The target is the cell wall galactomannoprotein from Akanthomyces.

Target sequence: MRFNFRAIALSIGAAACLIHAVEASAATDAMTNIKDMIGDLDSVISKWNGKPLGSIIIAAKSQKIKKQVDKTTQIFQDMGKRTILDERELITAAAGALKNLGQATATLLQAKDQFFKLPMGSAIVFGILKALESSANKMTKQIVSGAPFGLEAEEKAMQSQVAEVFKKTLASFE

Starting minibinder sequence: MDSIPEIIEELKEFIRMVRKELKEEKDEDDDDDDDDDIDDILKIIRMLQPFIRILKRKPDDPPDPKELFVEFFFRRF

Structure prediction before any mutation:
Amino acid sequence: MRFNFRAIALSIGAAACLIHAVEASAATDAMTNIKDMIGDLDSVISKWNGKPLGSIIIAAKSQKIKKQVDKTTQIFQDMGKRTILDERELITAAAGALKNLGQATATLLQAKDQFFKLPMGSAIVFGILKALESSANKMTKQIVSGAPFGLEAEEKAMQSQVAEVFKKTLASFE
Amino acid sequence: MDSIPEIIEELKEFIRMVRKELKEEKDEDDDDDDDDDIDDILKIIRMLQPFIRILKRKPDDPPDPKELFVEFFFRRF
Repeated sequence: MRFNFRAIALSIGAAACLIHAVEASAATDAMTNIKDMIGDLDSVISKWNGKPLGSIIIAAKSQKIKKQVDKTTQIFQDMGKRTILDERELITAAAGALKNLGQATATLLQAKDQFFKLPMGSAIVFGILKALESSANKMTKQIVSGAPFGLEAEEKAMQSQVAEVFKKTLASFE
Repeated sequence: MDSIPEIIEELKEFIRMVRKELKEEKDEDDDDDDDDDIDDILKIIRMLQPFIRILKRKPDDPPDPKELFVEFFFRRF
């Protein structure tokens, strides 16, 4: 009985296509989750009464976002180079996450005086921003490194916008 | 001009205020059953106490007490 190497290769190719489709869907779902978690953080900061317990809740939710961003970075590492077909839903989700990031950082800036009145308040807000900046920049770098041909400039522009939001926000808390 | 003794005092005051607020929230009979958030809060409080002990053993002039707090806080969680 001969091994059918063509049938084995086709089965491996079909499995690779399924694995790739699952990874692309997982990347989009993870980015959508990041978008939603940032929106929730924005809501929590907006409703914060300035008391110390709320500042811990904000920090804890920020850490959950950081963990999700780090997991999402790993998904992009595992995907490697992506195709344009992988990107349409992903770019929409990433744009939504960036929009929510802009809103949440604006809301955080509006709460600056509330943080600075607390013991350790400046350390808490700096900790939140520096931790998220580090993870977000690692994720956007990984996204750009696997960008499909034709989308490199768009993904670099989004990377620059994320970096600029953190840079401006941190400067405003100095 | 944050010195290690000043940061330790701020941490102790912060922990005291959080514990008082958490106790007051329970006394108000709040129906919010988000136990995951409470567990996260308690974990953070438990990690701040060892951090205070680490700070007490440091020299008077560490590289940046706020940066040490940030690294400790977010690296442990």

All structures and binding effects described here are computational predictions that only experiments could confirm.

## Variant 1: E13K

E13K reverses the charge of a residue in the binder's first helix that rests against the target's Pro119. The calculation has no clear preference, so the starting design stays. Lys13 meets the same proline, suggesting that this contact relies on the carbon stem both side chains share.

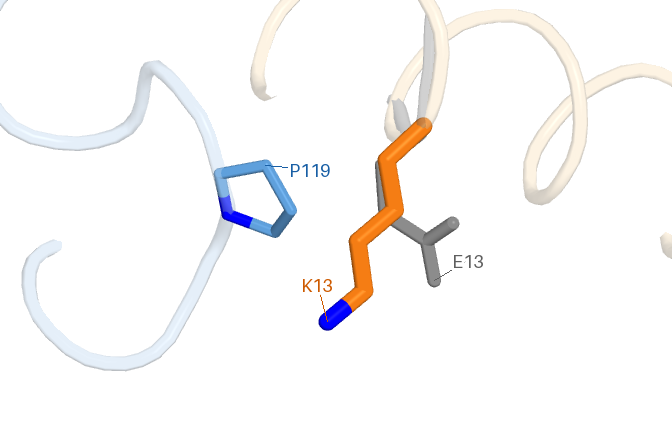
E13K beside target Pro119, with the old side chain gray, the new one orange and target residues blue. In every panel, a dashed line is a polar contact in that particular model; the discussion ignores those that don't recur across predictions.

## Variant 2: M17W

Binder Met17, a turn further along, lies against the target's Pro52 and Pro119. M17W is predicted to destabilize the complex and is dropped. The variant has no reliable docked arrangement, but a rigid indole may fit poorly where flexible methionine reaches both prolines.

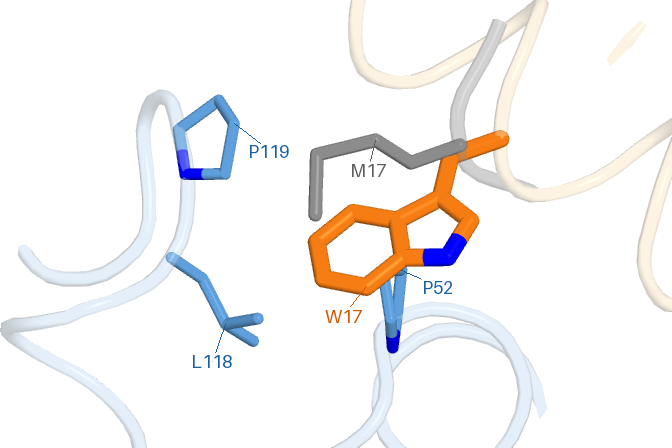
M17W with target Pro52, Leu118 and Pro119.

## Variant 3: F74A

F74A removes a ring from the binder's third helix that touches the target's Gln63, Gly127, Ile128 and Ala131. The calculation strongly favors it, making this the best design so far. Ala74 keeps only Gly127, while binder Phe14, Ile44 and Phe69 gain target Leu118, Ala59 and Ile124, respectively. Although some other contacts go, the ring may have been keeping the helices from settling closely.

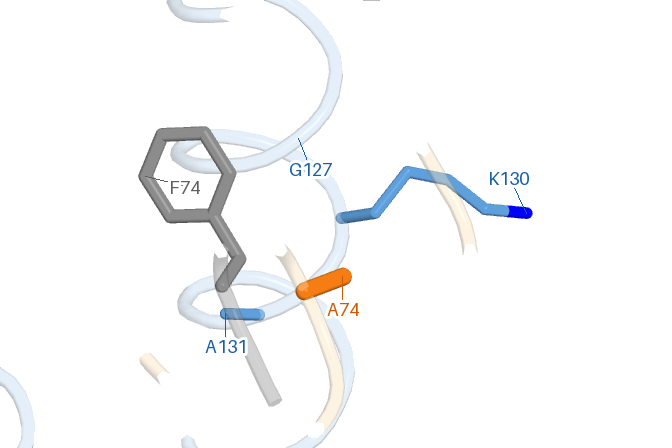
F74A with target Gly127, Lys130 and Ala131, the old binder overlaid on the new pose.

## Variant 4: E21T, L22M, L48A, A74E

Binder Glu21 touches the target's Lys51 and Leu53 and hydrogen-bonds to the Leu53 backbone. Binder Leu22 also meets Leu53, Leu48 grazes target Ile56, and Ala74 sits against target Gly127.

Together, E21T, L22M, L48A and A74E are strongly disfavored by the calculation and are discarded. No dependable pose emerges. Shortening the hydrogen-bonding residue or putting a charge against the glycine could be costly, but the effects cannot be separated.

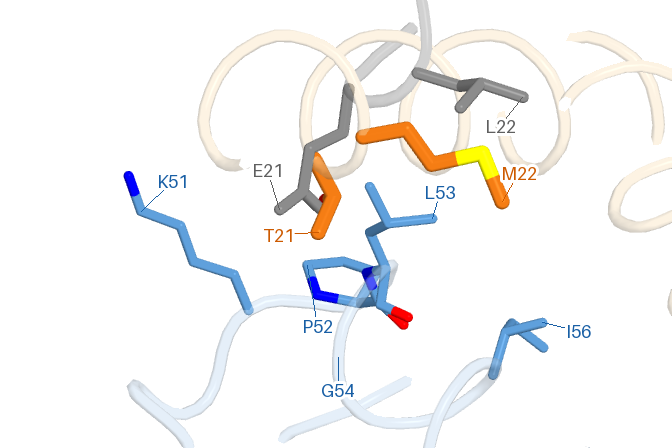
E21T and L22M near target Lys51, Pro52, Leu53 and Ile56, the variant overlaid on the earlier pose.

## Variant 5: E10K

Binder Glu10 leans on the target's Met120 and hydrogen-bonds to its backbone. E10K is predicted to stabilize the complex and joins F74A in the best design so far. Lys10 gives up the hydrogen bond but covers both Pro119 and Met120, while binder Lys66 and Val70 gain target Phe126 and Lys130, respectively. Lysine's longer carbon chain may suit this nonpolar loop.

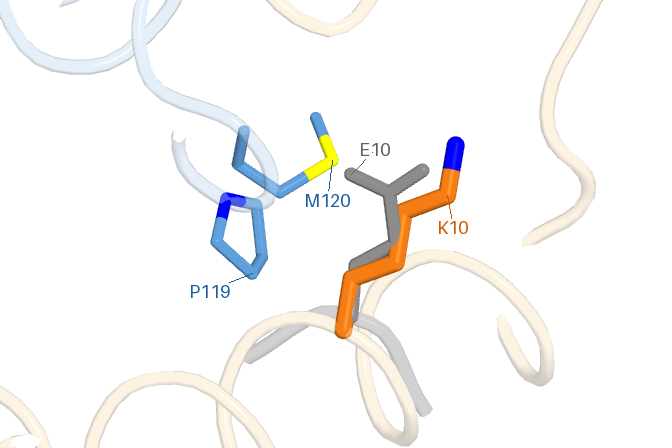
E10K with target Pro119 and Met120.

## Variant 6: M17F

M17F places a smaller aromatic than tryptophan where binder Met17 bridges the target's Pro52 and Pro119. A large destabilization is predicted, and methionine stays. Phe17 reaches only Pro52, and the recently gained contacts with target Phe126 and Lys130 disappear. Both aromatic results suggest that this spot needs a slender, flexible chain.

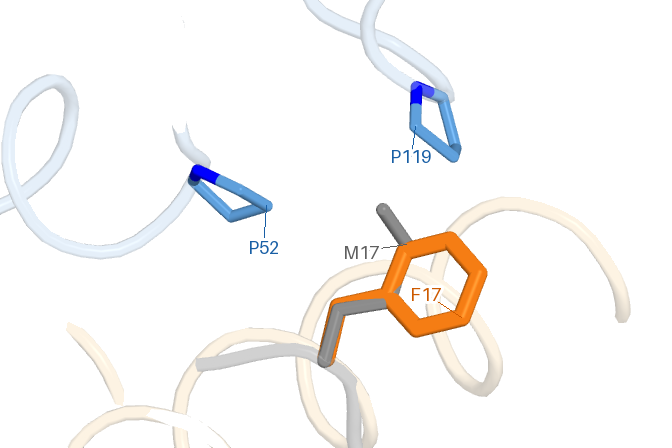
M17F with target Pro52 and Pro119.

## Variant 7: D40H

In the binder's second helix, Asp40 forms a salt bridge with the target's Lys64. The calculation strongly disfavors D40H, so it is not kept. His40 touches target Ala60 instead, and binder Ile7, Phe14 and Ile44 each lose a contact. The likely cost is the charge pair, which a mostly neutral histidine cannot replace.

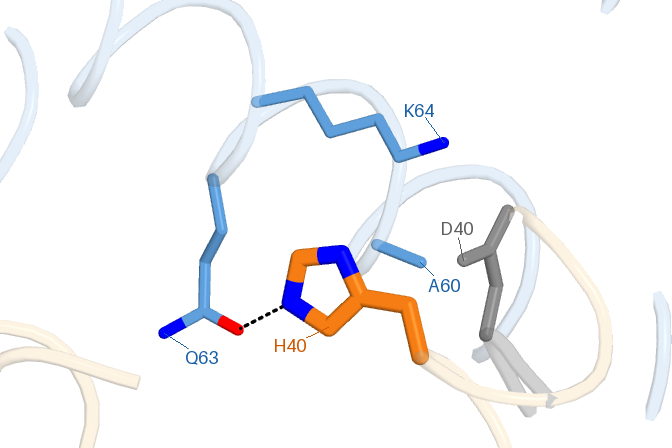
D40H with target Ala60, Gln63 and Lys64.

## Variant 8: F73P

Binder Phe73 now lies along a target helix at Ile124, Gly127 and Ile128. F73P is predicted to destabilize the complex greatly and is set aside. The binder's placement becomes uncertain. Proline lacks the backbone NH needed for helical hydrogen bonding, so it probably distorts the third helix as well as removing nonpolar surface.

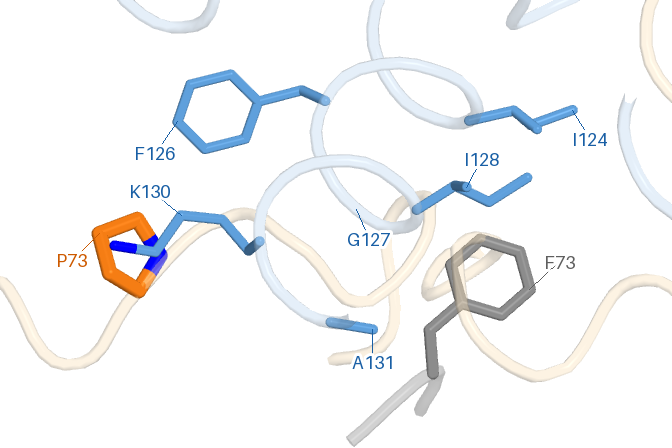
F73P near target Ile124, Gly127 and Ile128, the variant overlaid on the earlier pose.

## Variant 9: V18E

V18E introduces an acid where binder Val18 nestles against the target's Pro52 and Ile56. This variant is heavily disfavored by the calculation, and valine remains. With no trustworthy pose, a plausible explanation is the cost of stripping water from a carboxylate against a nonpolar patch.

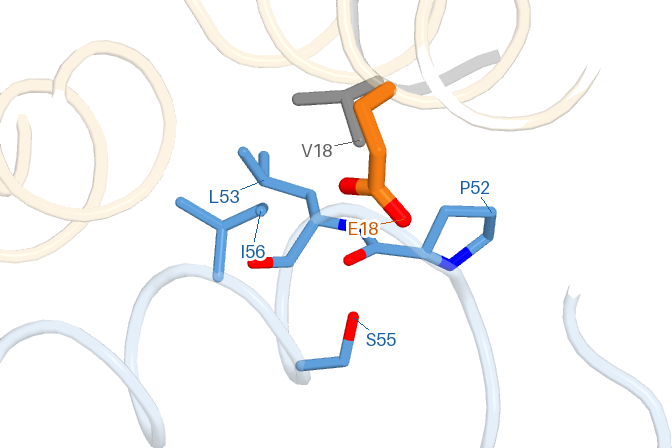
V18E near target Pro52, Leu53, Ser55 and Ile56, the variant overlaid on the earlier pose.

## Variant 10: I7L, F14I, I41L, F69I

These substitutions exchange one hydrophobic side chain for another. Binder Ile7 touches target Met120, and Phe14 spans target Pro52, Ile56, Leu118 and Pro119. Binder Ile41 meets target Leu53, Ile56 and Ile57, while Phe69 covers target Met120, Ala123 and Ile124.

The set is predicted to be strongly destabilizing and is not carried forward. Leu7 and Ile69 keep their partners, but Leu41 loses Leu53 and Ile14 retains only Pro119. The shorter reach at position 14 is a reasonable suspect, though it is not tested alone.

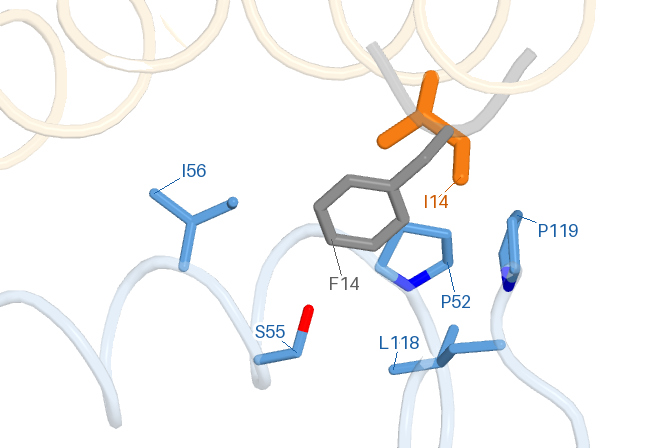
F14I with target Pro52, Ile56, Leu118 and Pro119.

## Variant 11: E25L, M47L, K66M, F77T

Binder Glu25 and Met47 only brush the target's Leu53 and Gln63, respectively. Binder Lys66 touches target Ala123, Phe126 and Glu174. The binder's terminal Phe77 contacts target Ala59, Ser62, Gln63, Ile128 and Ala131, and its backbone hydrogen-bonds to Gln63.

The calculation strongly disfavors the combination, leaving the best design so far unchanged. Leu25 settles against Leu53, but Leu47 has no lasting contact, Met66 keeps only Ala123, and Thr77 merely skims the target's Gln63 and Lys66. Losing the terminal ring is conspicuous, but any of the substitutions could contribute.

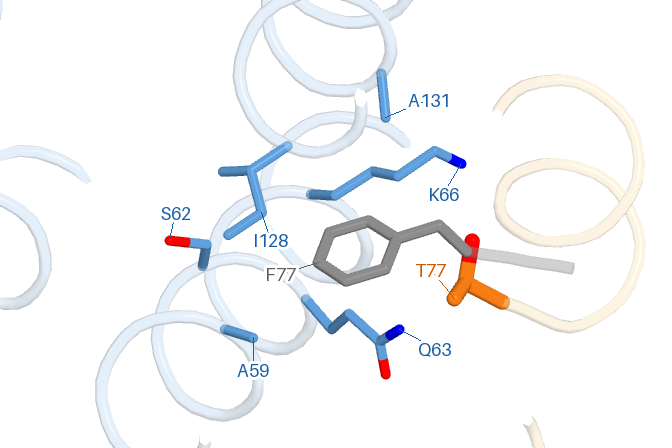
F77T with target Ala59, Ser62, Gln63, Ile128 and Ala131.

## Variant 12: M47L

M47L now appears alone, replacing the binder methionine that grazes the target's Gln63. It is predicted to destabilize the complex sharply and is dropped. Leu47 makes no persistent target contact, but so slight a change in contacts does not explain the penalty. This substitution could account for much of the previous result, so that loss cannot be pinned on F77T.

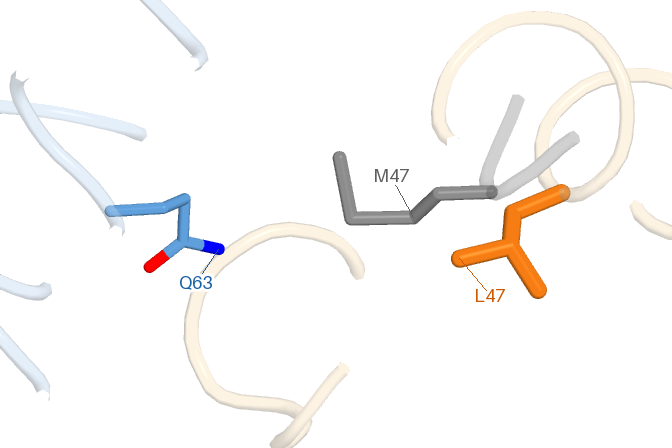
M47L with target Gln63.

## Variant 13: F69L

Binder Phe69 covers the target's Met120, Ala123 and Ile124. F69L is strongly disfavored by the calculation, and the ring stays. Leu69 misses Ile124, while binder Lys66 and Val70 lose target Phe126 and Lys130. The ring's shape may help seat the third helix. Reach alone is an incomplete explanation, since isoleucine kept all three partners in variant 10, which was also disfavored.

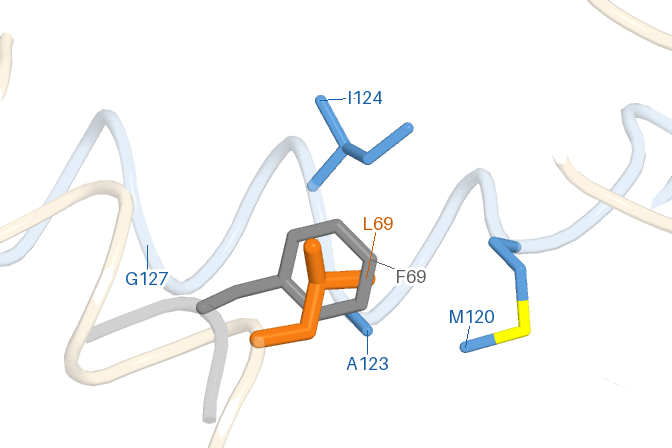
F69L with target Met120, Ala123, Ile124 and Gly127.

## Variant 14: F14Y, P50T, V70I, F73I

Binder Phe14 sits among the target's Pro52, Ile56, Leu118 and Pro119, while binder Pro50 has no regular target partner. Binder Val70 touches target Phe126 and Lys130, and Phe73 touches target Ile124, Gly127 and Ile128.

The four substitutions are predicted to stabilize the complex, and all enter the best design so far. Tyr14 keeps the ring's contacts, adds Ile124 and hydrogen-bonds to target Ser55. Thr50 stays off the interface, Ile70 meets target Ala123 and Phe126, and Ile73 holds Gly127 and Ile128. A hydroxyl that finds a partner without sacrificing packing is an appealing explanation, but the credit belongs to the group. Position 73 evidently can do without an aromatic ring here.

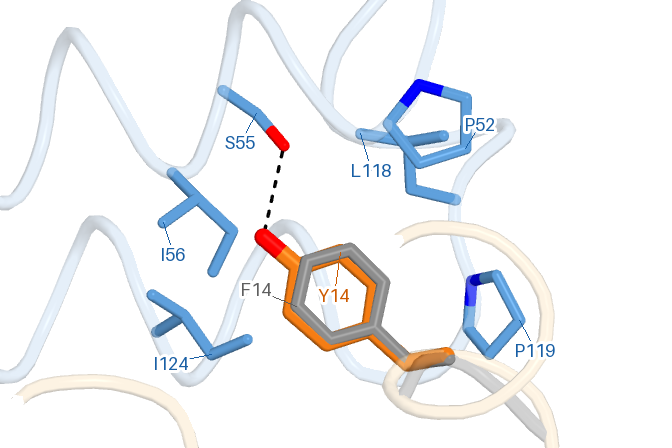
F14Y with target Pro52, Ser55, Ile56, Leu118, Pro119 and Ile124.

## Variant 15: I7S, L11A, E13P, V18T

All four substitutions fall in the binder's first helix. Ile7 and Leu11 touch the target's Met120, Glu13 touches its Pro119, and Val18 meets its Pro52, Leu53 and Ile56.

The calculation disfavors this variant by a wide margin, and it is discarded. Ser7 still reaches Met120, but Ala11 only grazes Pro119, Pro13 comes away from the target, and Thr18 loses Pro52. Reduced hydrophobic surface and a proline within the helix probably both contribute.

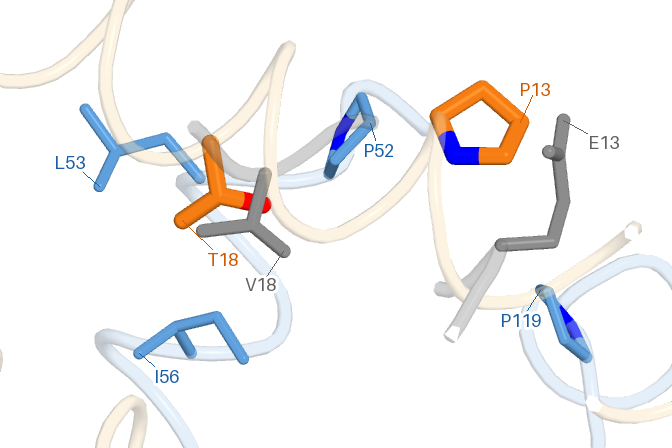
V18T and E13P with target Pro52, Leu53, Ile56 and Pro119.

## Variant 16: K10R, E13M, L22M, I44F

Binder Lys10 covers the target's Pro119 and Met120, and Glu13 also touches Pro119. Binder Leu22 meets target Leu53, and Ile44 rests on target Ile56 and Ala60.

Predicted stability is essentially unchanged, so these substitutions are not adopted. Arg10 keeps only Met120, both methionines retain their predecessors' partners, and Phe44 contacts target Ile56, Ala59 and Ile124. These positions may be tolerant, or gains and losses may cancel.

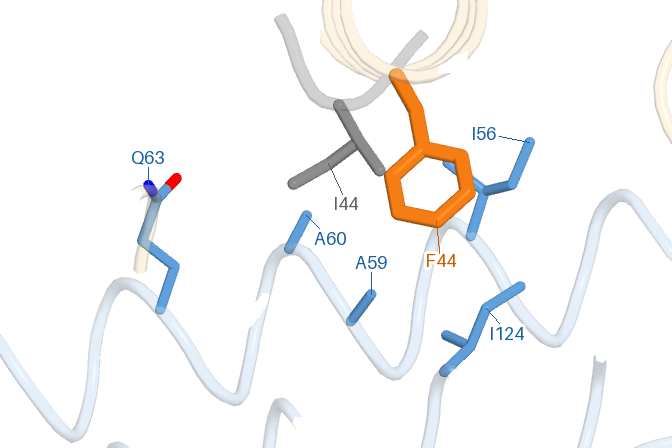
I44F with target Ile56, Ala59, Ala60 and Ile124.

## The resulting design

The best design overall is variant 14, carrying E10K, F14Y, P50T, V70I, F73I and F74A. The calculation favors it strongly over the start and models its interface with confidence.

Final sequence: MDSIPEIIEKLKEYIRMVRKELKEEKDEDDDDDDDDDIDDILKIIRMLQTFIRILKRKPDDPPDPKELFIEFIARRF

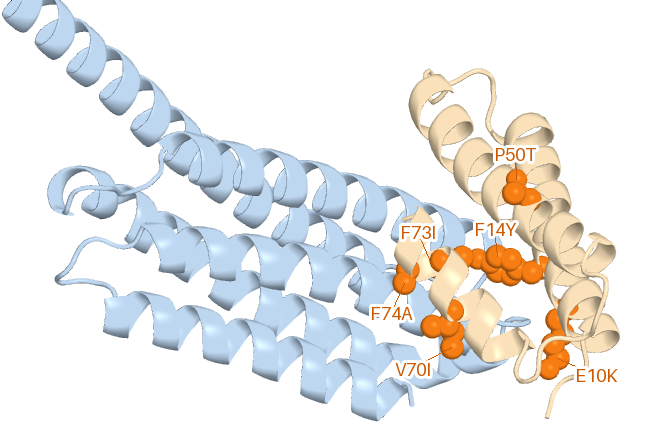
The final complex, with the target pale blue, the binder pale orange and side chains that differ from the start as orange spheres.

## What the predictions favor

The predictions favor nonpolar coverage of two neighboring target regions, Pro52 to Ile57 and Leu118 to Ile128. In the binder's first helix, an aromatic at 14 spans both, with tyrosine also reaching target Ser55. Flexible Met17 bridges the target's prolines, and compact, hydrophobic Val18 sits alongside. Binder Ile7, Lys10 and Leu11 cover target Met120, while Leu22, Ile41 and Ile44 cover the other region. Position 13 appears to accept either charge.

In the third helix, the calculation prefers phenylalanine at 69, accepts isoleucine at 70 and 73, and strongly favors small alanine over phenylalanine at 74. Terminal Phe77 makes broad contact, though its value is never isolated. Among polar contacts, binder Asp40 with target Lys64 has the clearest support. The final model also pairs binder Glu21 with the target's Leu53 backbone and binder Glu71 with target Lys130.

The predictions argue against aromatics at binder position 17, an acid at 18, loss of the acid at 40, leucine at 47 or 69, and new prolines in the contacting helices.